Substitutions in a minibinder against Methanocella S-adenosylmethionine decarboxylase

The target is S-adenosylmethionine decarboxylase from Methanocella, or possibly one domain of it: MNNRFAPGEEIWGLEASLDIHGCNGKIDNADAVKIYVAELCELIKMKRYGPCLVERFGAPGTDLEGLSMFQFIETSCISGHFSPSTKSAYINVFSCADYDPEVVRKFTEKYFGAHDTKMLVNPRK

The starting design is a minibinder of 93 residues: NSPEEKAAGRRLMQQHDREAMAVHLRIMGLFQAATTAAEINATYDQAARELGAVKEKYLRKVKSDENKRVVRIEFEGHMGFFEQIRAQKLRQL

Predicted structure:
Amino acid sequence: MNNRFAPGEEIWGLEASLDIHGCNGKIDNADAVKIYVAELCELIKMKRYGPCLVERFGAPGTDLEGLSMFQFIETSCISGHFSPSTKSAYINVFSCADYDPEVVRKFTEKYFGAHDTKMLVNPRK
Amino acid sequence: NSPEEKAAGRRLMQQHDREAMAVHLRIMGLFQAATTAAEINATYDQAARELGAVKEKYLRKVKSDENKRVVRIEFEGHMGFFEQIRAQKLRQL
């Protein structure tokens, strides 16, 4: 789709997986999650493709309870799960279009007021 | 805003999401049936009208600027989907 790759490079795309802790209450607000995704997409120049789906899952009273999010983007998808009881968020940004994972991490930490982020960046071949 | 007002806003946003998705899925079916440029363009115009009507309905019902922003964001997302489908089907004629 895009040609983020230089000639001779063998990566097809990039996935950034973020484990984020110390989050504020926006992780429990479906509309705030939708705004996060829209602003992230504008920041990394990914066109949104369809609505942002946000639904509550997980057994009530457990640390698995919270919002799950999925957003098609023109070049792949963004997904995540948000745990209010642990104040944590788990977000994947998967795209064959070029983006800077550090921009994603910094924006995400700022938006959710989080700290203690673990990020794994996985080139896809 | 009071707890009651916040709960009412959340219910309206859930109603908006369900209504917009129902329109989206029906329009997808119409695109699958469209085989001519005229049908494809007419289906796109129908998507804009019906999703636009959902947008305007909920812009009148919701109170907060945050919720109004989400209604507009979701409309743009839905139309982005149909812009792409329209372009792909026209290229395949």
């Amino acid at each position: 789709m895009n040609n983020r790759f230089a000639p001779g490079e063998e990566i097809w795309g990039l996935e950034a997986s973020l484990d984020i802790h110390g989050c504020n209450g926006k992780i429990d607000n479906a509309d705030a999650v939708k705004i996060y995704v829209a602003e992230l997409c504008e920041l990394i120049k990914m066109k949104r493709y369809g609505p942002c789906l946000v639904e509550r899952f997980g057994a009530p009273g457990t640390d698995l309870e919270g919002l799950s999010m999925f957003q098609f983007i023109e070049t792949s998808c963004i997904s995540g799960h948000f745990s209010p009881s642990t104040k944590s968020a788990y977000i994947n940004v998967f795209s064959c279009a070029d983006y800077d994972p550090e921009v994603v991490r910094k924006f995400t930490e700022k938006y959710f007021g989080a700290h203690d982020t673990k990020m794994l960046v996985n080139p896809r071949k | 805003n009071s707890p009651e007002e916040k709960a009412a806003g959340r219910r309206l946003m859930q109603q908006h999401d369900r209504e917009a998705m129902a329109v989206h899925l029906r329009i997808m079916g119409l695109f699958q049936a469209a085989t001519t440029a005229a049908e494809i363009n007419a289906t796109y115009d129908q998507a804009a009208r019906e999703l636009g009507a959902v947008k305007e309905k909920y812009l009148r019902k919701v109170k907060s600027d945050e919720n109004k922003r989400v209604v507009r964001i979701e409309f743009e997302g839905h139309m982005g989907f149909f812009e792409q489908i329209r372009a792909q089907k026209l290229r395949q004629l």

The site on the target combines a helix, which bears D31, K34, I35, A38 and E39, with a loop running from K47 to C52. The binder lays its third helix across both, and its first helix reaches target D31 and K34. All structures and outcomes here come from a structural model, so they are plausible predictions that no experiment has checked. Each mutant is made from, and compared with, the best design so far, called the reference.

1. R69N replaces a binder arginine that lies against target E39 and forms a salt bridge with it. The mutant scores far below the reference, and the model cannot place it reliably on the target. Asparagine is short, polar and a poor helix former, which may cost both contact and helix stability.

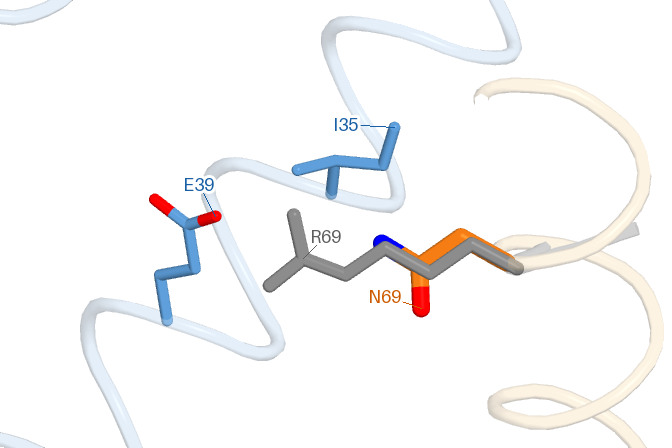
R69N beside target I35 and E39, with the old side chain in gray, the new one in orange and target residues in blue. The close-ups each come from a single predicted structure, whose polar contacts are dashed; some don't hold up in repeat predictions, and the text doesn't count them.

2. G77E adds a side chain where the binder's backbone hydrogen-bonds to the backbone of target G50. Predicted affinity is much lower. No dependable complex emerges, probably because this close approach of helix and loop leaves no room for glutamate.

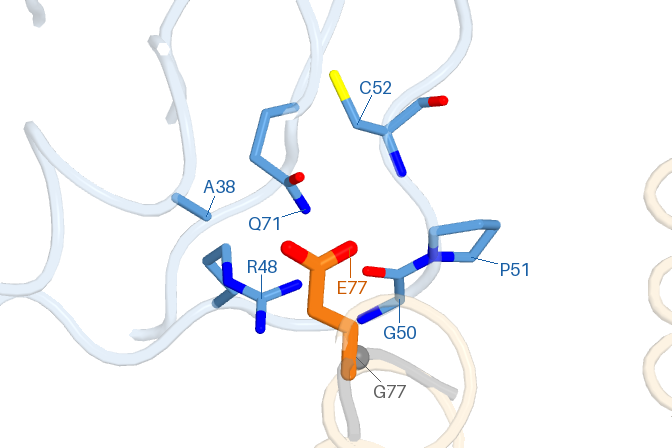
G77E laid onto the reference pose, with target A38, R48, G50, P51, C52 and Q71.

3. G80N alters a binder glycine that only grazes target R48 and Y49. The substitution is predicted to improve binding greatly, and this mutant becomes the reference. N80 rests against target K47 and Y49 and hydrogen-bonds to the backbone of R48. It appears to fill a gap while giving the loop's exposed backbone a polar partner.

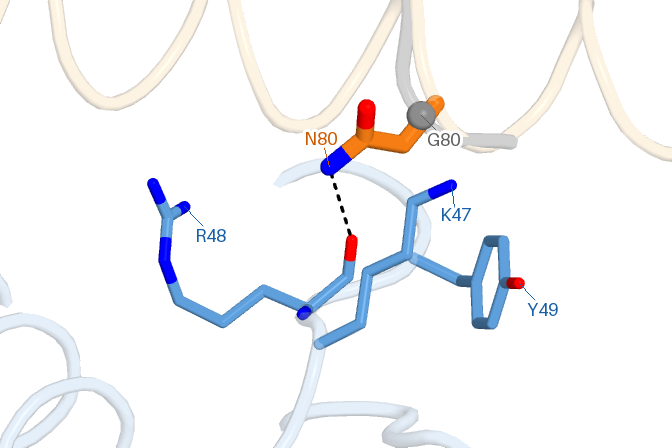
G80N with target K47, R48 and Y49.

4. H78V exchanges the binder histidine that sits against target P51 for valine. This mutant scores far below the reference. Its placement is uncertain, but a short, branched side chain may be unable to cover the proline as the histidine ring does.

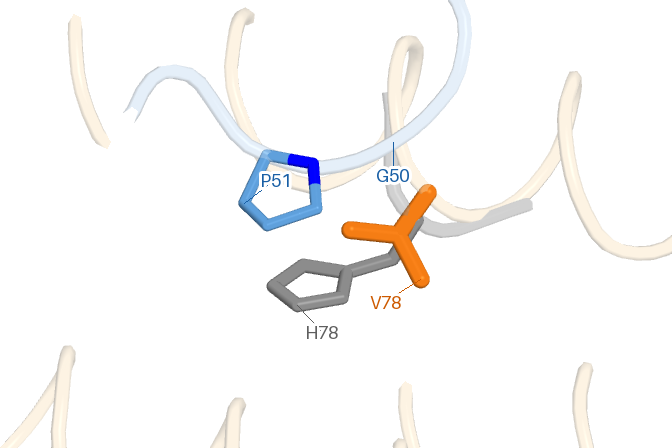
H78V with target G50 and P51.

5. I73V trims a binder residue that touches target A38 and makes a backbone hydrogen bond to R48. Predicted affinity is lower. V73 keeps both contacts, but binder R69 replaces E66 against target I35, and binder D17 comes near the like-charged target D31. The missing methyl group may loosen the fit enough to shift neighboring contacts.

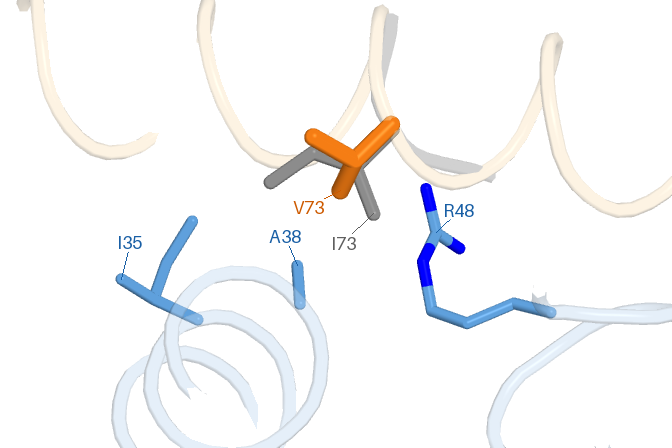
I73V with target I35, A38 and R48.

6. F81Y adds a hydroxyl to the binder ring that covers target Y49 and G50. The mutant scores about level with the reference, so F81 stays. Tyrosine meets the same residues, and its hydroxyl seems to find no useful partner.

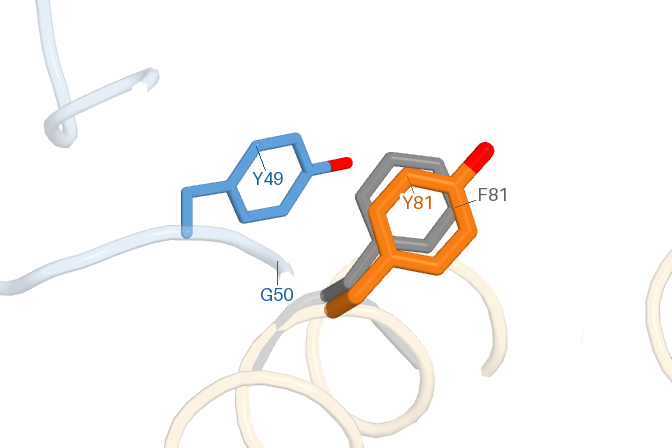
F81Y with target Y49 and G50.

7. R69L puts leucine in place of the binder arginine paired with target E39. Predicted affinity hardly changes, and arginine is retained. L69 gives up the salt bridge and leans on target I35, suggesting that hydrophobic contact can stand in for the charge pair.

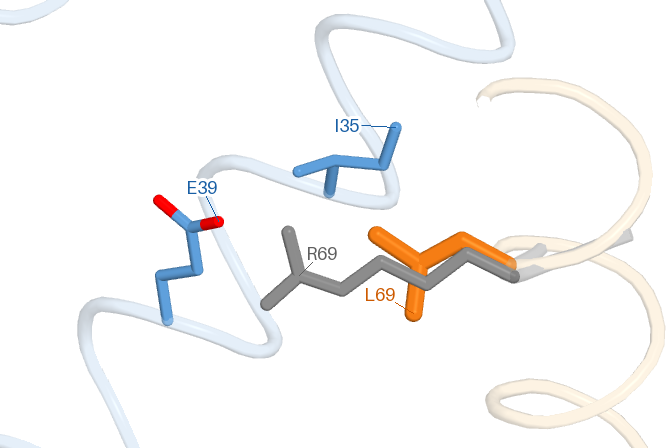
R69L with target I35 and E39.

8. E83Y replaces the binder glutamate that forms a salt bridge with target K47. The substitution is predicted to impair binding severely. Y83 makes no lasting contact with the target, so the likely cause is a charge pair lost with nothing in return.

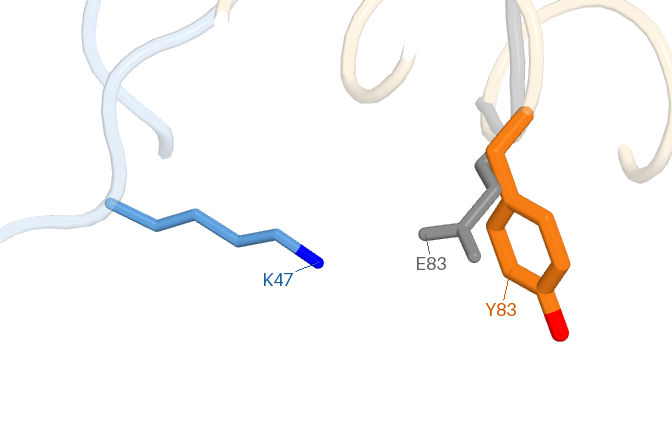
E83Y with target K47.

9. R69F swaps the binder's partner for target E39 for an aromatic residue. The mutant scores much like the reference and is not carried forward. Like leucine, F69 settles against target I35. Nonpolar contact there may be what asparagine could not supply, although R69N was made before G80N and the comparison is imperfect.

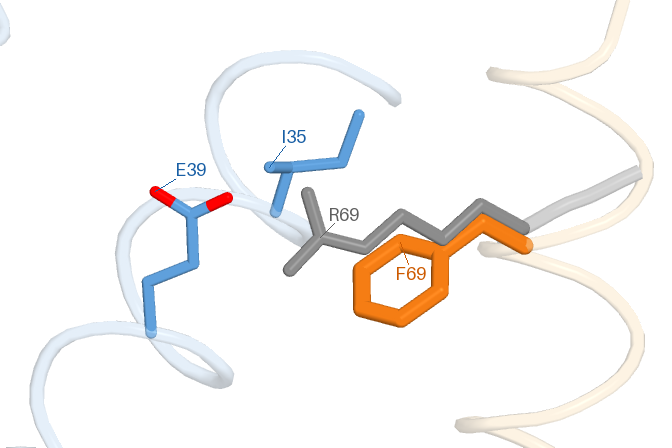
R69F with target I35 and E39.

10. E74D shortens a binder glutamate that touches target K34 and P51, forms a salt bridge with K34 and hydrogen-bonds to the backbone of C52. Predicted affinity is about the same, and E74 stays. D74 merely brushes P51, while binder E66 comes near the like-charged target D31. The contacts do not explain why these changes cost so little.

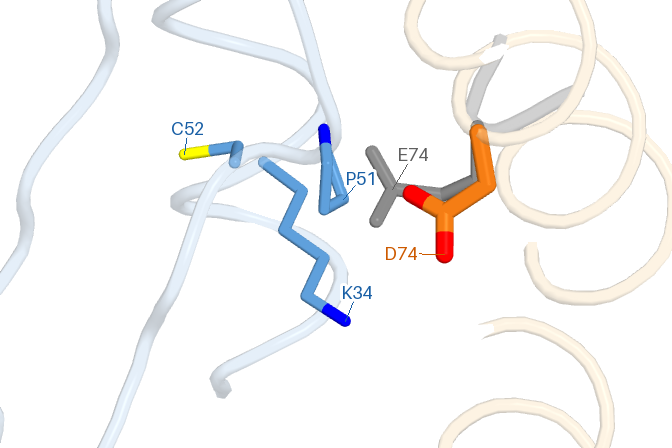
E74D with target K34, P51 and C52.

11. H78L offers target P51 a leucine in place of the binder's histidine. Predicted affinity is far lower, and the model finds no convincing arrangement of the complex. Taken with H78V, this suggests that hydrophobicity is not enough and that histidine's flat shape or polarity matters.

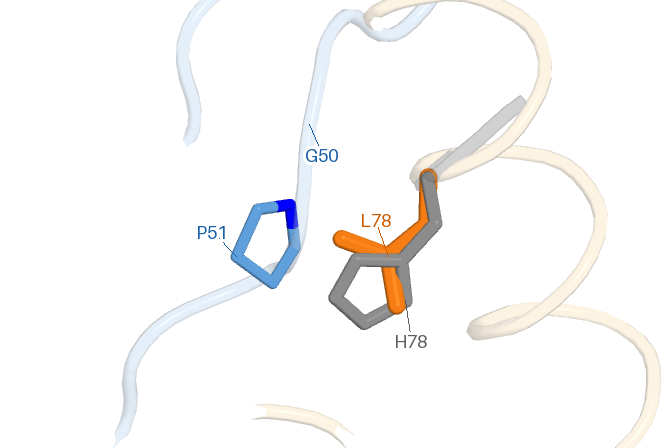
H78L with target G50 and P51.

12. F81L turns the binder ring over target Y49 and G50 into an aliphatic side chain. The mutant scores above the reference and replaces it. L81 touches the same residues, so the contacts give no clear reason, though the smaller leucine may fit the loop more comfortably than either aromatic residue.

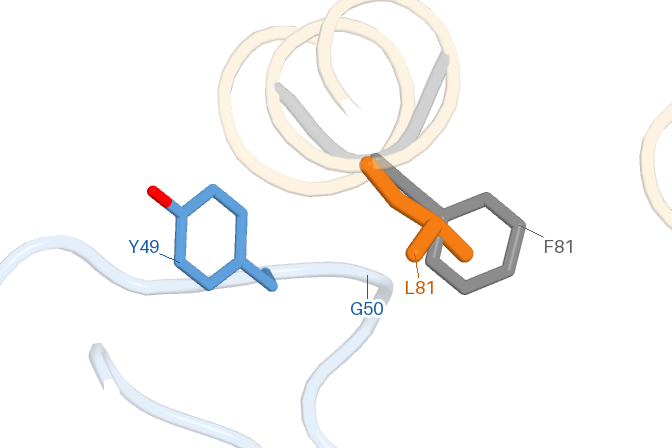
F81L with target Y49 and G50.

13. E74K reverses the charge of the binder residue that engages target K34, P51 and the C52 backbone. It is predicted to impair binding greatly. The binder adopts a different pose, with K74 against target F72 and S76 and hydrogen-bonded to the backbone of target I73. Since aspartate is tolerated without the salt bridge, repulsion from target K34 is a likelier cause than the lost bridge alone.

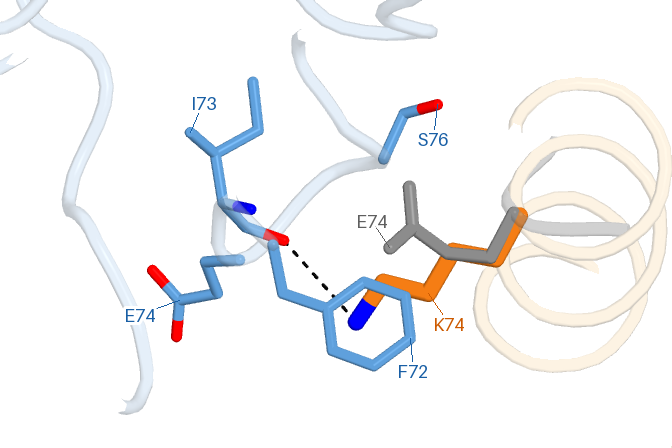
E74K, with the reference binder laid onto the mutant's pose, beside target F72, I73, E74 and S76.

14. N67Q lengthens a binder side chain that scarcely reaches target D31. Predicted affinity is higher, making this mutant the reference. Q67 hydrogen-bonds to D31, while binder M13 loses its contact with that residue. Binder E66 gains a hydrogen bond to target N29 and now lies against D31 despite their like charges. The extra reach may help seat this end of the helix.

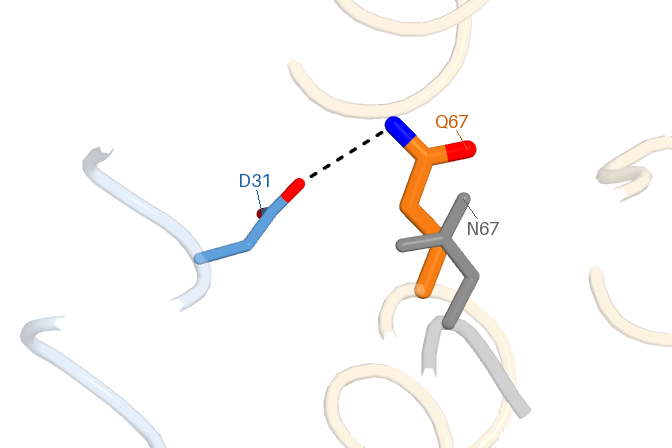
N67Q with target D31.

15. E66N removes the charge from a binder residue that hydrogen-bonds to target N29 and touches D31 and I35. The mutant scores on a par with the reference and is set aside. N66 keeps only the I35 contact, so relief from repulsion by D31 may offset the interactions it loses.

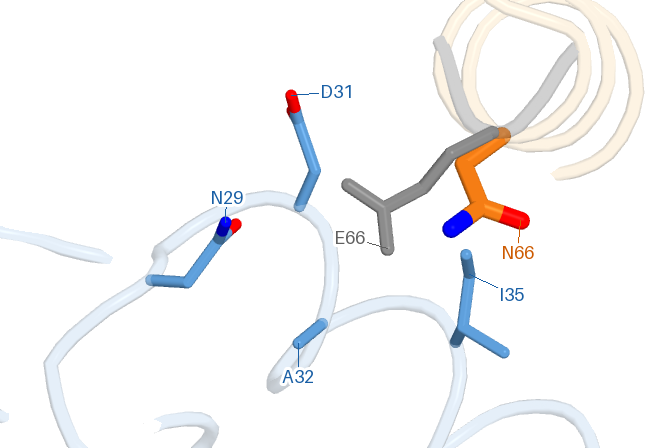
E66N with target N29, D31, A32 and I35.

16. Q67E converts the binder amide that hydrogen-bonds to target D31 into an acid. Predicted affinity is essentially unchanged, and Q67 remains. E67 loses the bond and puts a negative charge near D31. Meanwhile, binder M13 regains contact with D31, and binder V70 parts from target K34. Because glutamate does about as well as glutamine, the gain over asparagine may owe more to length or helix preference than to the hydrogen bond.

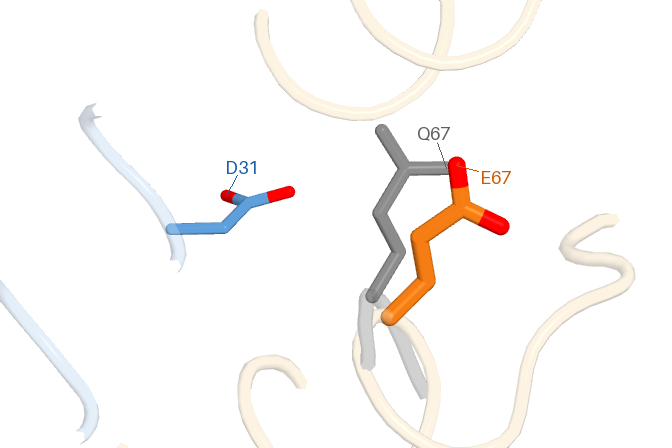
Q67E with target D31.

17. E76D shortens a binder glutamate that forms a salt bridge with target R48 but also lies near target E42. The mutant scores about the same as the reference, which stands. D76 only skims R48, so the lost attraction and the lost repulsion may roughly cancel.

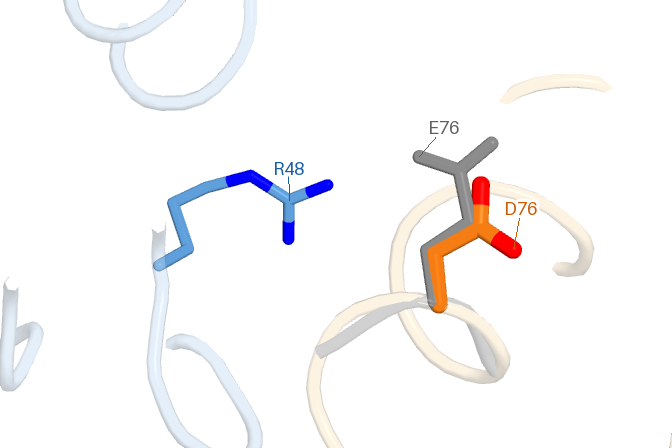
E76D with target R48.

The best design overall is N67Q/G80N/F81L, which has a confidently modelled interface and far higher predicted affinity than the start: NSPEEKAAGRRLMQQHDREAMAVHLRIMGLFQAATTAAEINATYDQAARELGAVKEKYLRKVKSDEQKRVVRIEFEGHMNLFEQIRAQKLRQL

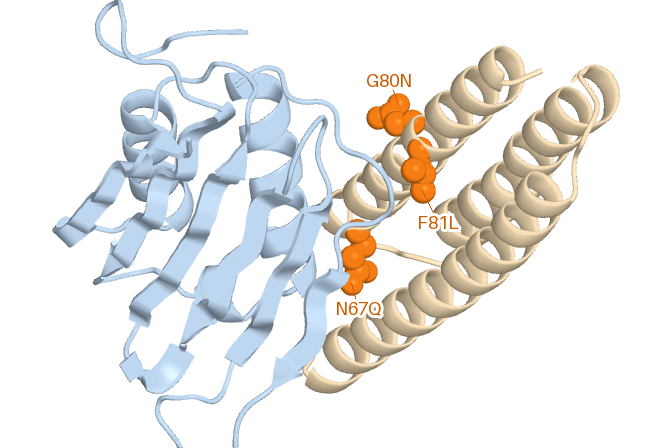
The final complex, with the target in pale blue, the binder in pale orange and the N67Q/G80N/F81L side chains as orange spheres.

The predictions favor a binder helix that fits closely against the target loop from K47 to C52. That means glycine at binder position 77 beside target G50, histidine at 78 against P51, and asparagine at 80 to reach the R48 backbone. Leucine is preferred to phenylalanine or tyrosine at 81, over target Y49. Along the target helix, isoleucine is favored over valine at binder position 73, and the longer glutamine or glutamate over asparagine at 67.

The predictions also favor an acid at binder position 74, near target K34, and glutamate over tyrosine at 83, although the E83 salt bridge to target K47 is not among the final design's contacts. There is more freedom at binder positions 66 and 76, and at 69, which accepts either arginine for target E39 or a large hydrophobic residue for I35. The changes with the heaviest predicted cost, and so the ones to avoid, are asparagine at 69, lysine at 74, glutamate at 77, valine or leucine at 78, and tyrosine at 83.